# A nanobody against a Cohnella WYL domain protein

The target is a WYL domain-containing protein from Cohnella, possibly just one domain of it. Its site is mostly strand, with hydrophobic side chains among polar ones. Everything said here about structures and binding comes from computation, not measurement.

Target sequence: MNKIPGLDFENFIGRKVDLIYVDTRGKFSQRRVDLYAIRNGKARVFDFNKRGFRTLAIERILAIQAVKPVAVG

The starting binder, a 125-residue nanobody: QVQLVETGGGLVQTGGSLRLSCKASGRTSSIAVTGWFRQAPGKERDFVAKIDFNLDSTTYADSVKGRFTISRDNASNMVYLLMNNLKPEDTAVYYCAAARFLPGGNSRSGDNEYWGQGTQVTVSS

The two are predicted to dock like this:
Amino acid sequence: MNKIPGLDFENFIGRKVDLIYVDTRGKFSQRRVDLYAIRNGKARVFDFNKRGFRTLAIERILAIQAVKPVAVG
Amino acid sequence: QVQLVETGGGLVQTGGSLRLSCKASGRTSSIAVTGWFRQAPGKERDFVAKIDFNLDSTTYADSVKGRFTISRDNASNMVYLLMNNLKPEDTAVYYCAAARFLPGGNSRSGDNEYWGQGTQVTVSS
Repeated sequence: MNKIPGLDFENFIGRKVDLIYVDTRGKFSQRRVDLYAIRNGKARVFDFNKRGFRTLAIERILAIQAVKPVAVG
Repeated sequence: QVQLVETGGGLVQTGGSLRLSCKASGRTSSIAVTGWFRQAPGKERDFVAKIDFNLDSTTYADSVKGRFTISRDNASNMVYLLMNNLKPEDTAVYYCAAARFLPGGNSRSGDNEYWGQGTQVTVSS
């Protein structure tokens, strides 16, 4: 069970999330994305800052959280 | 402002063990993840292990699975890396790093990450 990449992230499929991602140079970034799918160690997302679909390596997602609804007051 | 200080490095024989500690101070309540990275001379900084504080989940590089364990103590703002069955290829400067989620949903490289000064681990044959 815990050998399947991305199993910890299954509850976030179909949701807007913020994630902390580490690139191949060891630099961190925070990305807001819609998470569409997890397959073969990859996450398929729509990145709102890049305005495009991206494929992210699951092992490089250091942290993830659901985007909370904006409070209207 | 978060400050991280690594301790526990040193010289150890092949097969030996060390425990690294990462003490966080400052605005620590907003940290979302703490991890360990290592850098051998002439190489890029490599991921070793992380603990996601929101999910309480851990992830390890394949090269250290089964030998290294990351854990945390929230009361002391400590994160530990227990390294067992050490090998010469584990020789590196080990860094702890922490990151937080920023308001607004994105960051550029370096805006939400904090790094310690590093601690040397040397594994002799």

Numbering runs sequentially along each chain. At the start, the binder's CDR3 lies across target I20, F28 and Q30, CDR1 and CDR2 reach target L62 and A63, and the framework meets target V22, F28 and L62. Each trial makes one or two swaps in the template, the best binder so far.

## CDR3 and the target's strands

The binder's F101 rests on target D18, L19, I20, Q30, A63, I64 and Q65, while R108, also in CDR3, grazes target F28. Which is predicted to bind more tightly, the template or a variant with F101->Y and R108->M?

The template. The variant has no dependable pose. Tyrosine's hydroxyl may be hard to accommodate here, but the lost arginine could also matter.

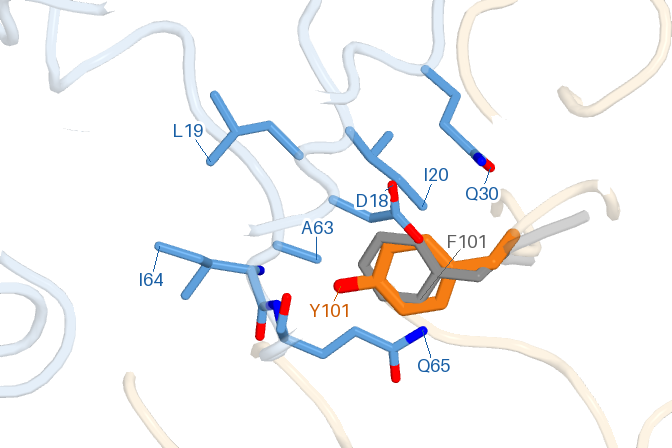
F101->Y among target D18, L19, I20, Q30 and A63 to Q65, with the old side chain gray, the new one orange and the target blue. In every panel, a dashed line is a polar contact in that particular model; the text counts only contacts that most of the models share.

In CDR3, A98 skims target F28 and F101 spans the patch around target I20. What affinity change is expected from A98->M with F101->N?

A large decrease. The model cannot place this variant with confidence. Asparagine probably covers a partly hydrophobic patch poorly, though methionine's bulk may contribute.

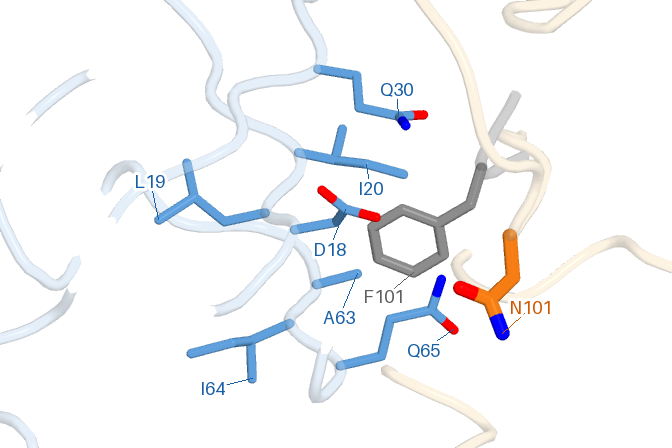
F101->N laid onto the template's pose, near target I20, Q30 and A63.

CDR3's R100 lightly touches target I20 and Q30, and S109 brushes target K27 and F28. If the template acquires R100->P and S109->G, which way would predicted binding move?

Downward, most likely. No reliable pose emerges. Proline restricts the backbone and glycine loosens it, so either might disturb the loop carrying F101.

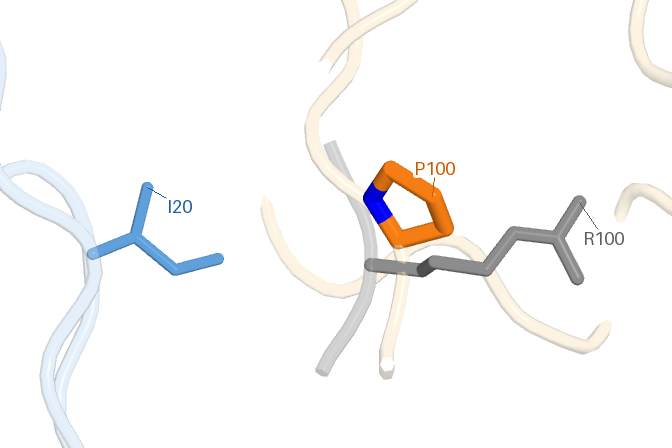
R100->P laid onto the template's pose, beside target I20.

N112 in CDR3 makes only glancing contact with target I20, F28, S29 and Q30. Should we expect N112->Q to leave binding intact or change it?

Change it for the better, the prediction says, and Q112 joins the template. It hydrogen bonds to target Q30, perhaps helped by its extra reach in this setting. The gain comes although the binder's A97 and N106 lose packing on target F28 and N49, respectively, and E113 loses a backbone bond to target F28.

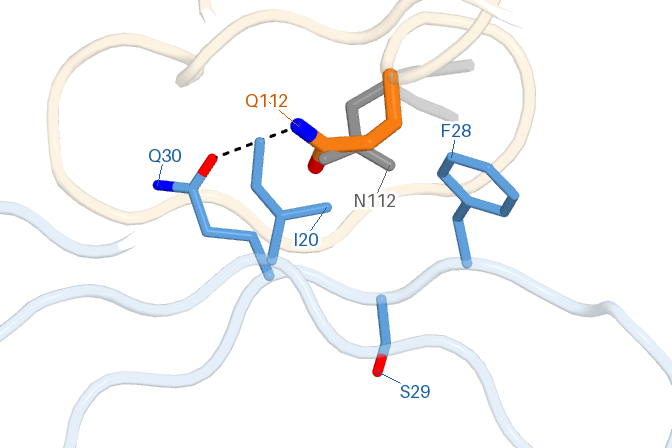
N112->Q beside target I20, F28, S29 and Q30.

## CDR2 and the surface around target L62

The binder's K50, in CDR2, lies against target L62 and hydrogen bonds to its backbone, while S109 has no steady partner. Is a variant with K50->H and S109->M expected to keep, gain or lose binding?

It is likely to lose binding. H50 still packs against target L62 and bonds to the backbone of E59, I61 and L62, while M109 finds no lasting contact and framework F47 leaves target L62. Extra hydrogen bonds need not help, and lysine's charge or flexibility may suit this spot better.

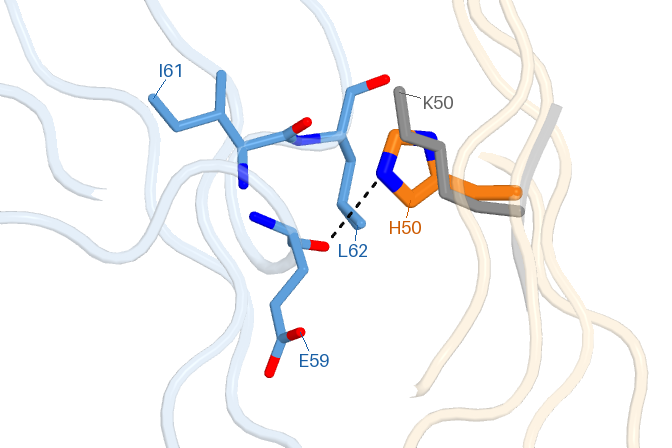
K50->H beside target E59, I61 and L62.

D52 in CDR2 sits against target A63. Is predicted binding increased, decreased or unchanged by D52->S?

Decreased. Serine only grazes target L62, and framework F47 loses its contact with that residue, although the binder's N54 gains a bond to the backbone of target I64. Aspartate may help hold CDR2 in shape.

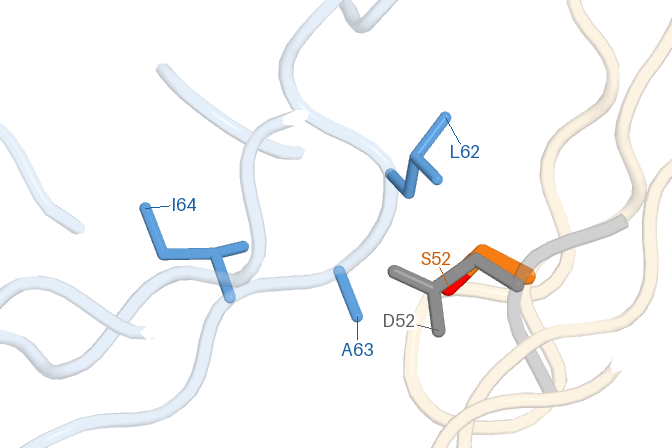
D52->S near target L62, A63 and I64.

Further along CDR2, T58 has no steady contact and T59 leans on target E59. Which should bind more tightly, the template or a variant with T58->S and T59->H?

Neither; they look equivalent in the model, and the template stays. Histidine takes over the contact with target E59 and serine remains unengaged, suggesting a tolerant edge.

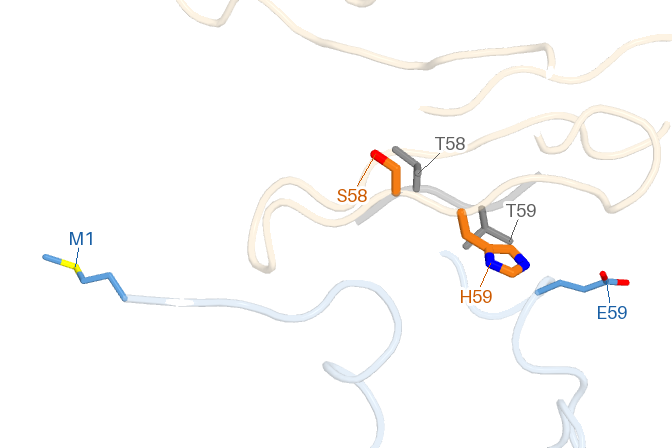
T58->S and T59->H, with target M1 and E59.

CDR2's L55 meets target F9, F12 and I64, and F101 occupies its patch around target I20. How is affinity expected to respond to L55->F with F101->I?

With a large drop. The variant's placement is too uncertain to read contacts from. Isoleucine is hydrophobic but lacks a flat ring, so shape may matter at 101; the larger residue at 55 could also interfere.

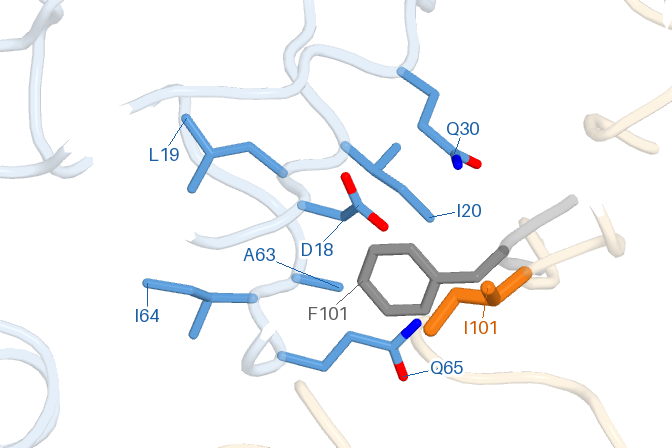
F101->I laid onto the template's pose, near target I20, Q30 and A63.

## CDR3 beside target F28 and I20

CDR3's S109 makes no lasting contact, while E113 presses against target F28. Suppose the template takes S109->G and E113->G: where would predicted binding go?

Most likely up, and both swaps are carried forward. The glycines only brush target F28, but the framework settles differently: F37 moves from target F28 to L62, E44 meets target T24, and R45 forms a backbone hydrogen bond with target R60. The binder's F47 and D52 give up target L62 and A63, respectively. Removing side chains may make room for this arrangement, though neither swap is tested alone.

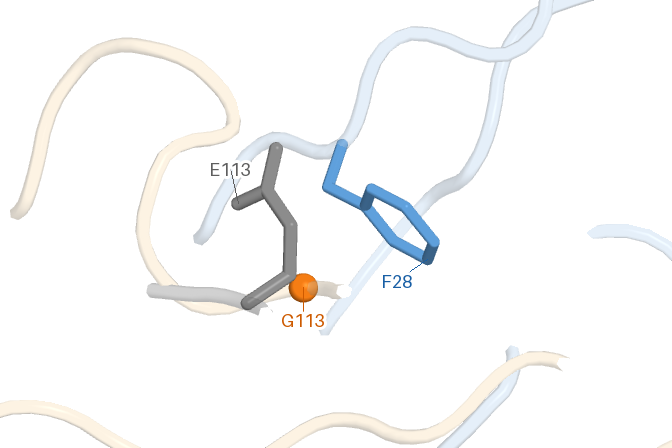
E113->G beside target F28.

G113 now makes only faint contact with target F28. Would G113->T be expected to preserve binding or alter it?

Alter it for the worse, according to the model. Threonine packs against target F28, and the binder's F37, F47 and D52 recover their earlier contacts. However, E44 and R45 lose target T24 and R60, and K50 loses a bond to the backbone of target I61. This lone swap suggests that a side chain at 113 obstructs the preferred framework fit.

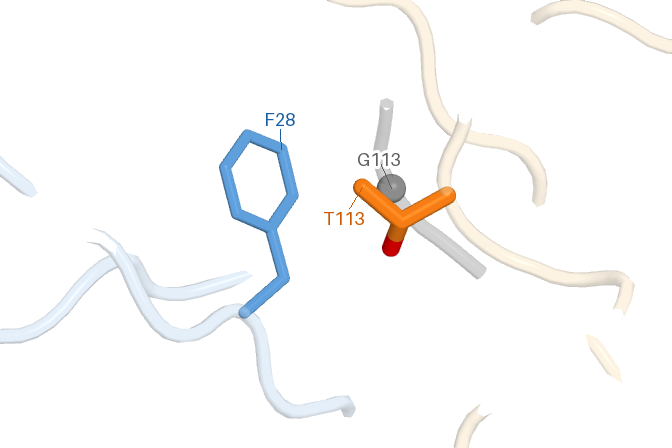
G113->T beside target F28.

In CDR3, A99 rests on target I20, which F101 also covers along with its other partners. Is binding expected to hold, rise or fall with A99->L and F101->V?

It is predicted to fall sharply, and no trustworthy pose is found. Leucine may crowd target I20, valine may leave the ring's patch uncovered, or both.

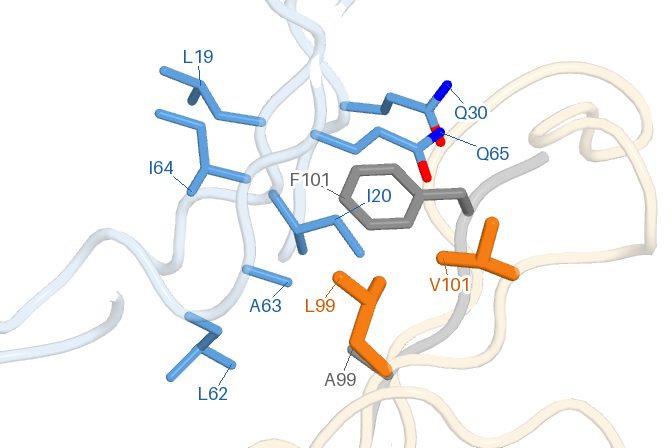
A99->L and F101->V laid onto the template's pose, near target I20, Q30 and L62.

A97, at the base of CDR3, just reaches target F28, and Q112 lies against target Q30. Do A97->V and Q112->N increase predicted binding, decrease it or leave it unchanged?

They increase it, and both enter the template. Valine adds hydrophobic packing against target F28. The restored asparagine packs against target Q30 and forms hydrogen bonds with it, including to its backbone. Asparagine hardly engaged at the start, so the best length at 112 may depend on its surroundings, though valine could account for the gain.

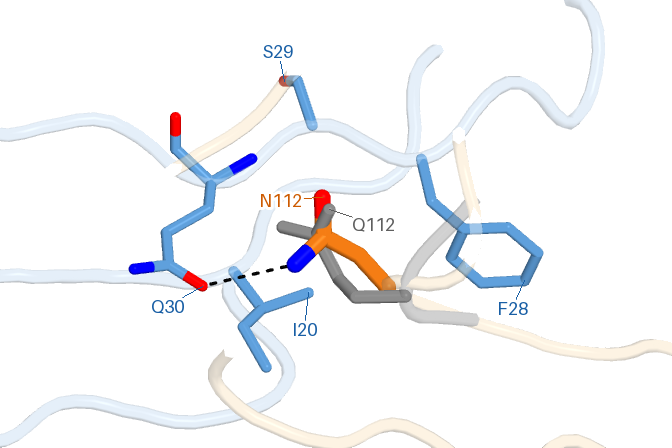
Q112->N beside target I20, F28, S29 and Q30.

## Across the three CDRs

In CDR1, neither A32 nor T34 holds a steady contact with the target. Between the template and a variant with A32->S and T34->M, which is the tighter predicted binder?

They come out about level, so the template stays. Neither new residue engages the target, which probably explains the tolerance, although the binder's A99 picks up target L62.

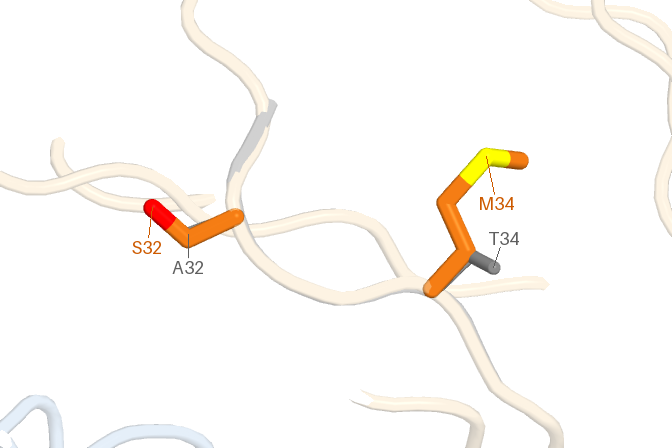
A32->S and T34->M, with no target residue close enough to draw.

N112 packs and hydrogen bonds against target Q30, while Y114 skims target F28. What change in affinity should follow N112->I with Y114->F?

None to speak of is predicted, and neither swap is kept. Isoleucine lies against target I20, F28, S29 and Q30, while F114 still only skims target F28. Broader packing seems able to replace the hydrogen bonds at 112.

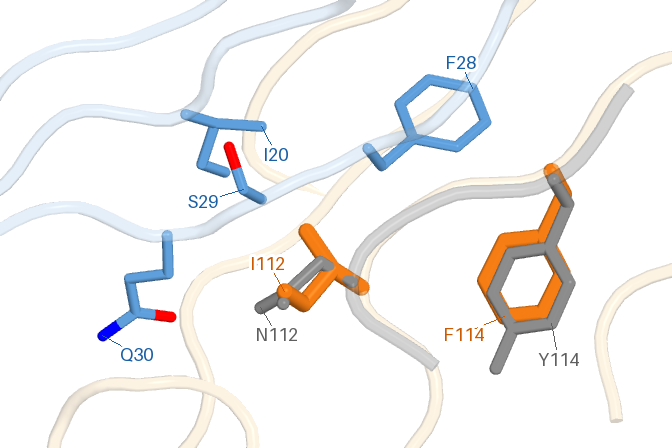
N112->I and Y114->F near target I20, F28, S29 and Q30.

CDR3's G105 brushes target Q30, and Y114 brushes target F28. Were the template to acquire G105->A and Y114->R, which way would computed binding move?

Probably nowhere, leaving the template as it is. Alanine reaches target R32 and the binder's G104 gains a backbone bond to target Q30, without evident benefit. Arginine is as lightly engaged as tyrosine was, suggesting that 114 matters little.

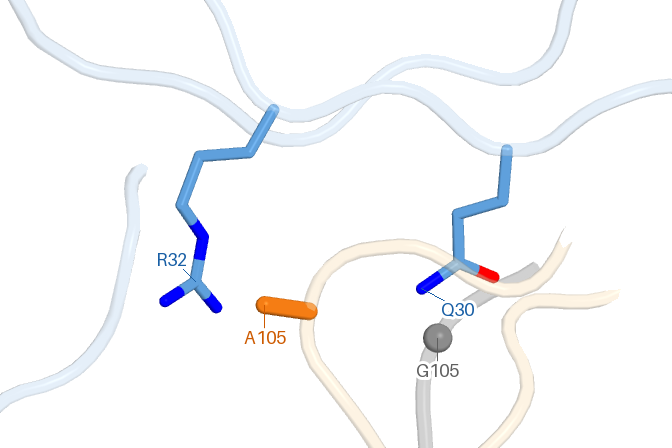
G105->A beside target Q30 and R32.

N106 in CDR3 grazes target Q30 and N49, and G113 grazes target F28. Should we expect binding to stay intact or change with N106->Y and G113->E?

Expect a change for the worse. Tyrosine finds no steady partner. Glutamate packs against target F28, as do the binder's F37 and A99, and D52 regains target A63. Yet framework F37, E44 and R45 lose target L62, T24 and R60, respectively. The resemblance to G113->T points to position 113, without clearing the tyrosine.

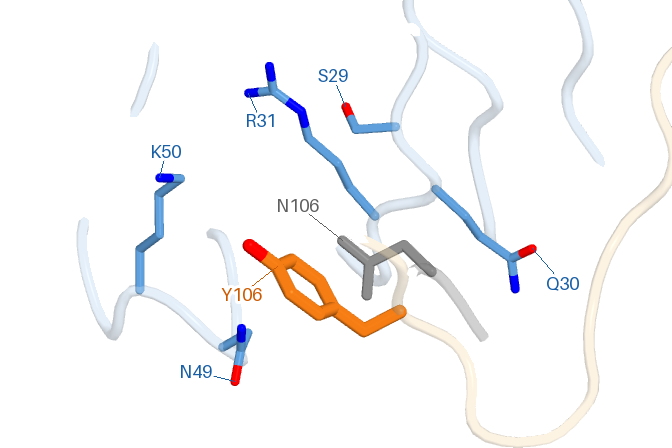
N106->Y near target S29, Q30, R31, N49 and K50.

CDR2's D52 now lightly touches target L62, A63 and I64, and F101 still fills its patch around target I20. Is a variant with D52->E and F101->S expected to keep, gain or lose binding?

A loss is predicted. The pose shifts, and neither new residue holds a contact. The binder's V33 and K50 lose packing on target A63 and L62, and L102 loses its bond to target Q30. New contacts from F37, A99 and L102 to target R60, L62 and D18 apparently do not compensate. The missing ring is a plausible cause, though glutamate may share the blame.

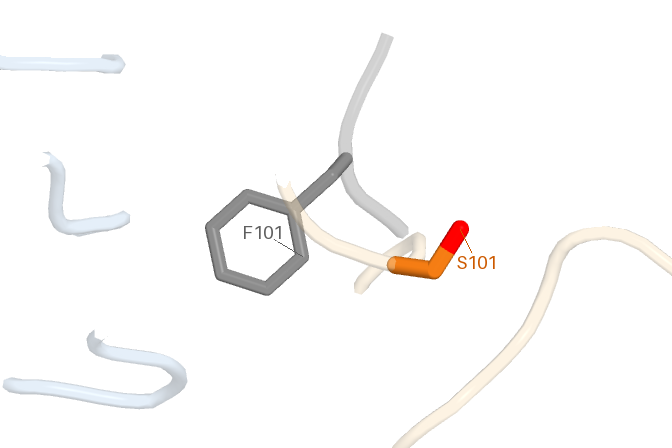
F101->S with the template laid onto the variant's pose and no target residue close enough to draw.

CDR2's L55 now only skims target I64, and G113 skims target F28. With L55->P and G113->A, is modelled binding increased, decreased or unchanged?

Decreased. Proline has no steady contact, while alanine packs against target F28 and the binder's V97 reaches target L62. The binder's V33 and K50 lose packing on target A63 and L62, and N112 loses its bond to the backbone of target Q30. Even a methyl group at 113 may be unwelcome, or proline may distort CDR2.

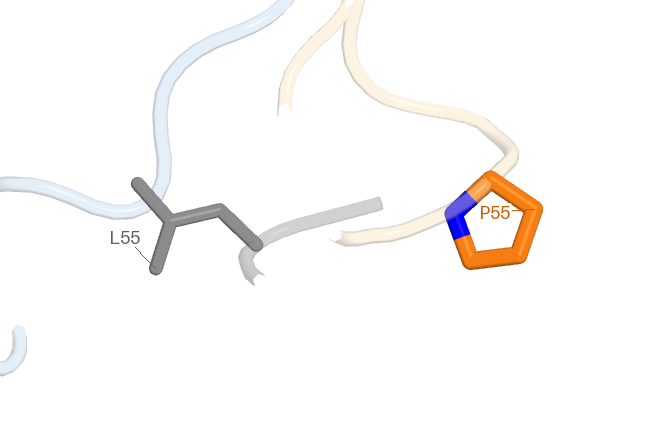
L55->P with the template laid onto the variant's pose and no target residue close enough to draw.

## What the target wants from a binder

The best design carries A97->V, S109->G and E113->G, with position 112 back at asparagine. It has a confidently modelled interface and is predicted to bind far better than the start.

Final sequence: QVQLVETGGGLVQTGGSLRLSCKASGRTSSIAVTGWFRQAPGKERDFVAKIDFNLDSTTYADSVKGRFTISRDNASNMVYLLMNNLKPEDTAVYYCVAARFLPGGNSRGGDNGYWGQGTQVTVSS

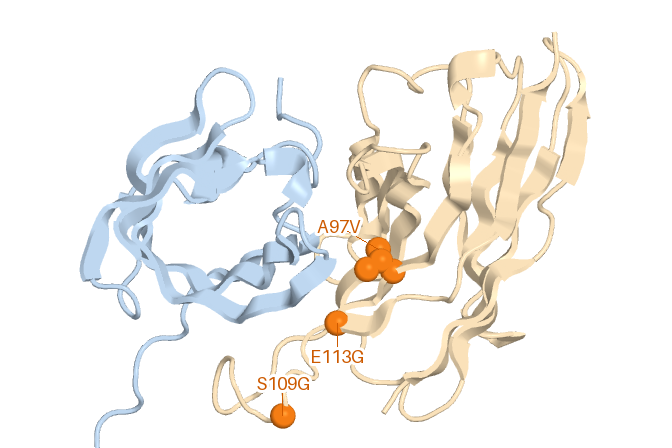
The final complex, with the target pale blue, the binder pale orange and side chains that differ from the start as orange spheres.

The predictions favor phenylalanine at binder position 101, spread over the strands around target I20 and A63. Every variant replacing it fares worse, though each carries a second swap. Nearby, the favored design has a small A99 on target I20, a hydrophobic V97 on target F28, and L102 bonding through its backbone to target Q30. Position 112 also serves target Q30, through an amide's hydrogen bonds or, about equally well, isoleucine's packing.

Around target L62, the predictions favor keeping the binder's V33, K50 and D52. The framework completes the interface, with aromatic F37 on target V22 and L62, F47 on target E59, and W115 on target V22, G26 and F28. The binder's E44 meets target T24, while R45's backbone and a salt bridge from D46 hold target R60.

That fit appears to need glycine at 113, whereas binder positions 32, 34, 58, 59, 105 and 114 tolerate the changes tried. The predictions argue against replacing the ring at 101, shortening D52 to serine and, less certainly, placing proline at 55 or 100. They also argue against adding a side chain at 113, even though it gains contact with target F28.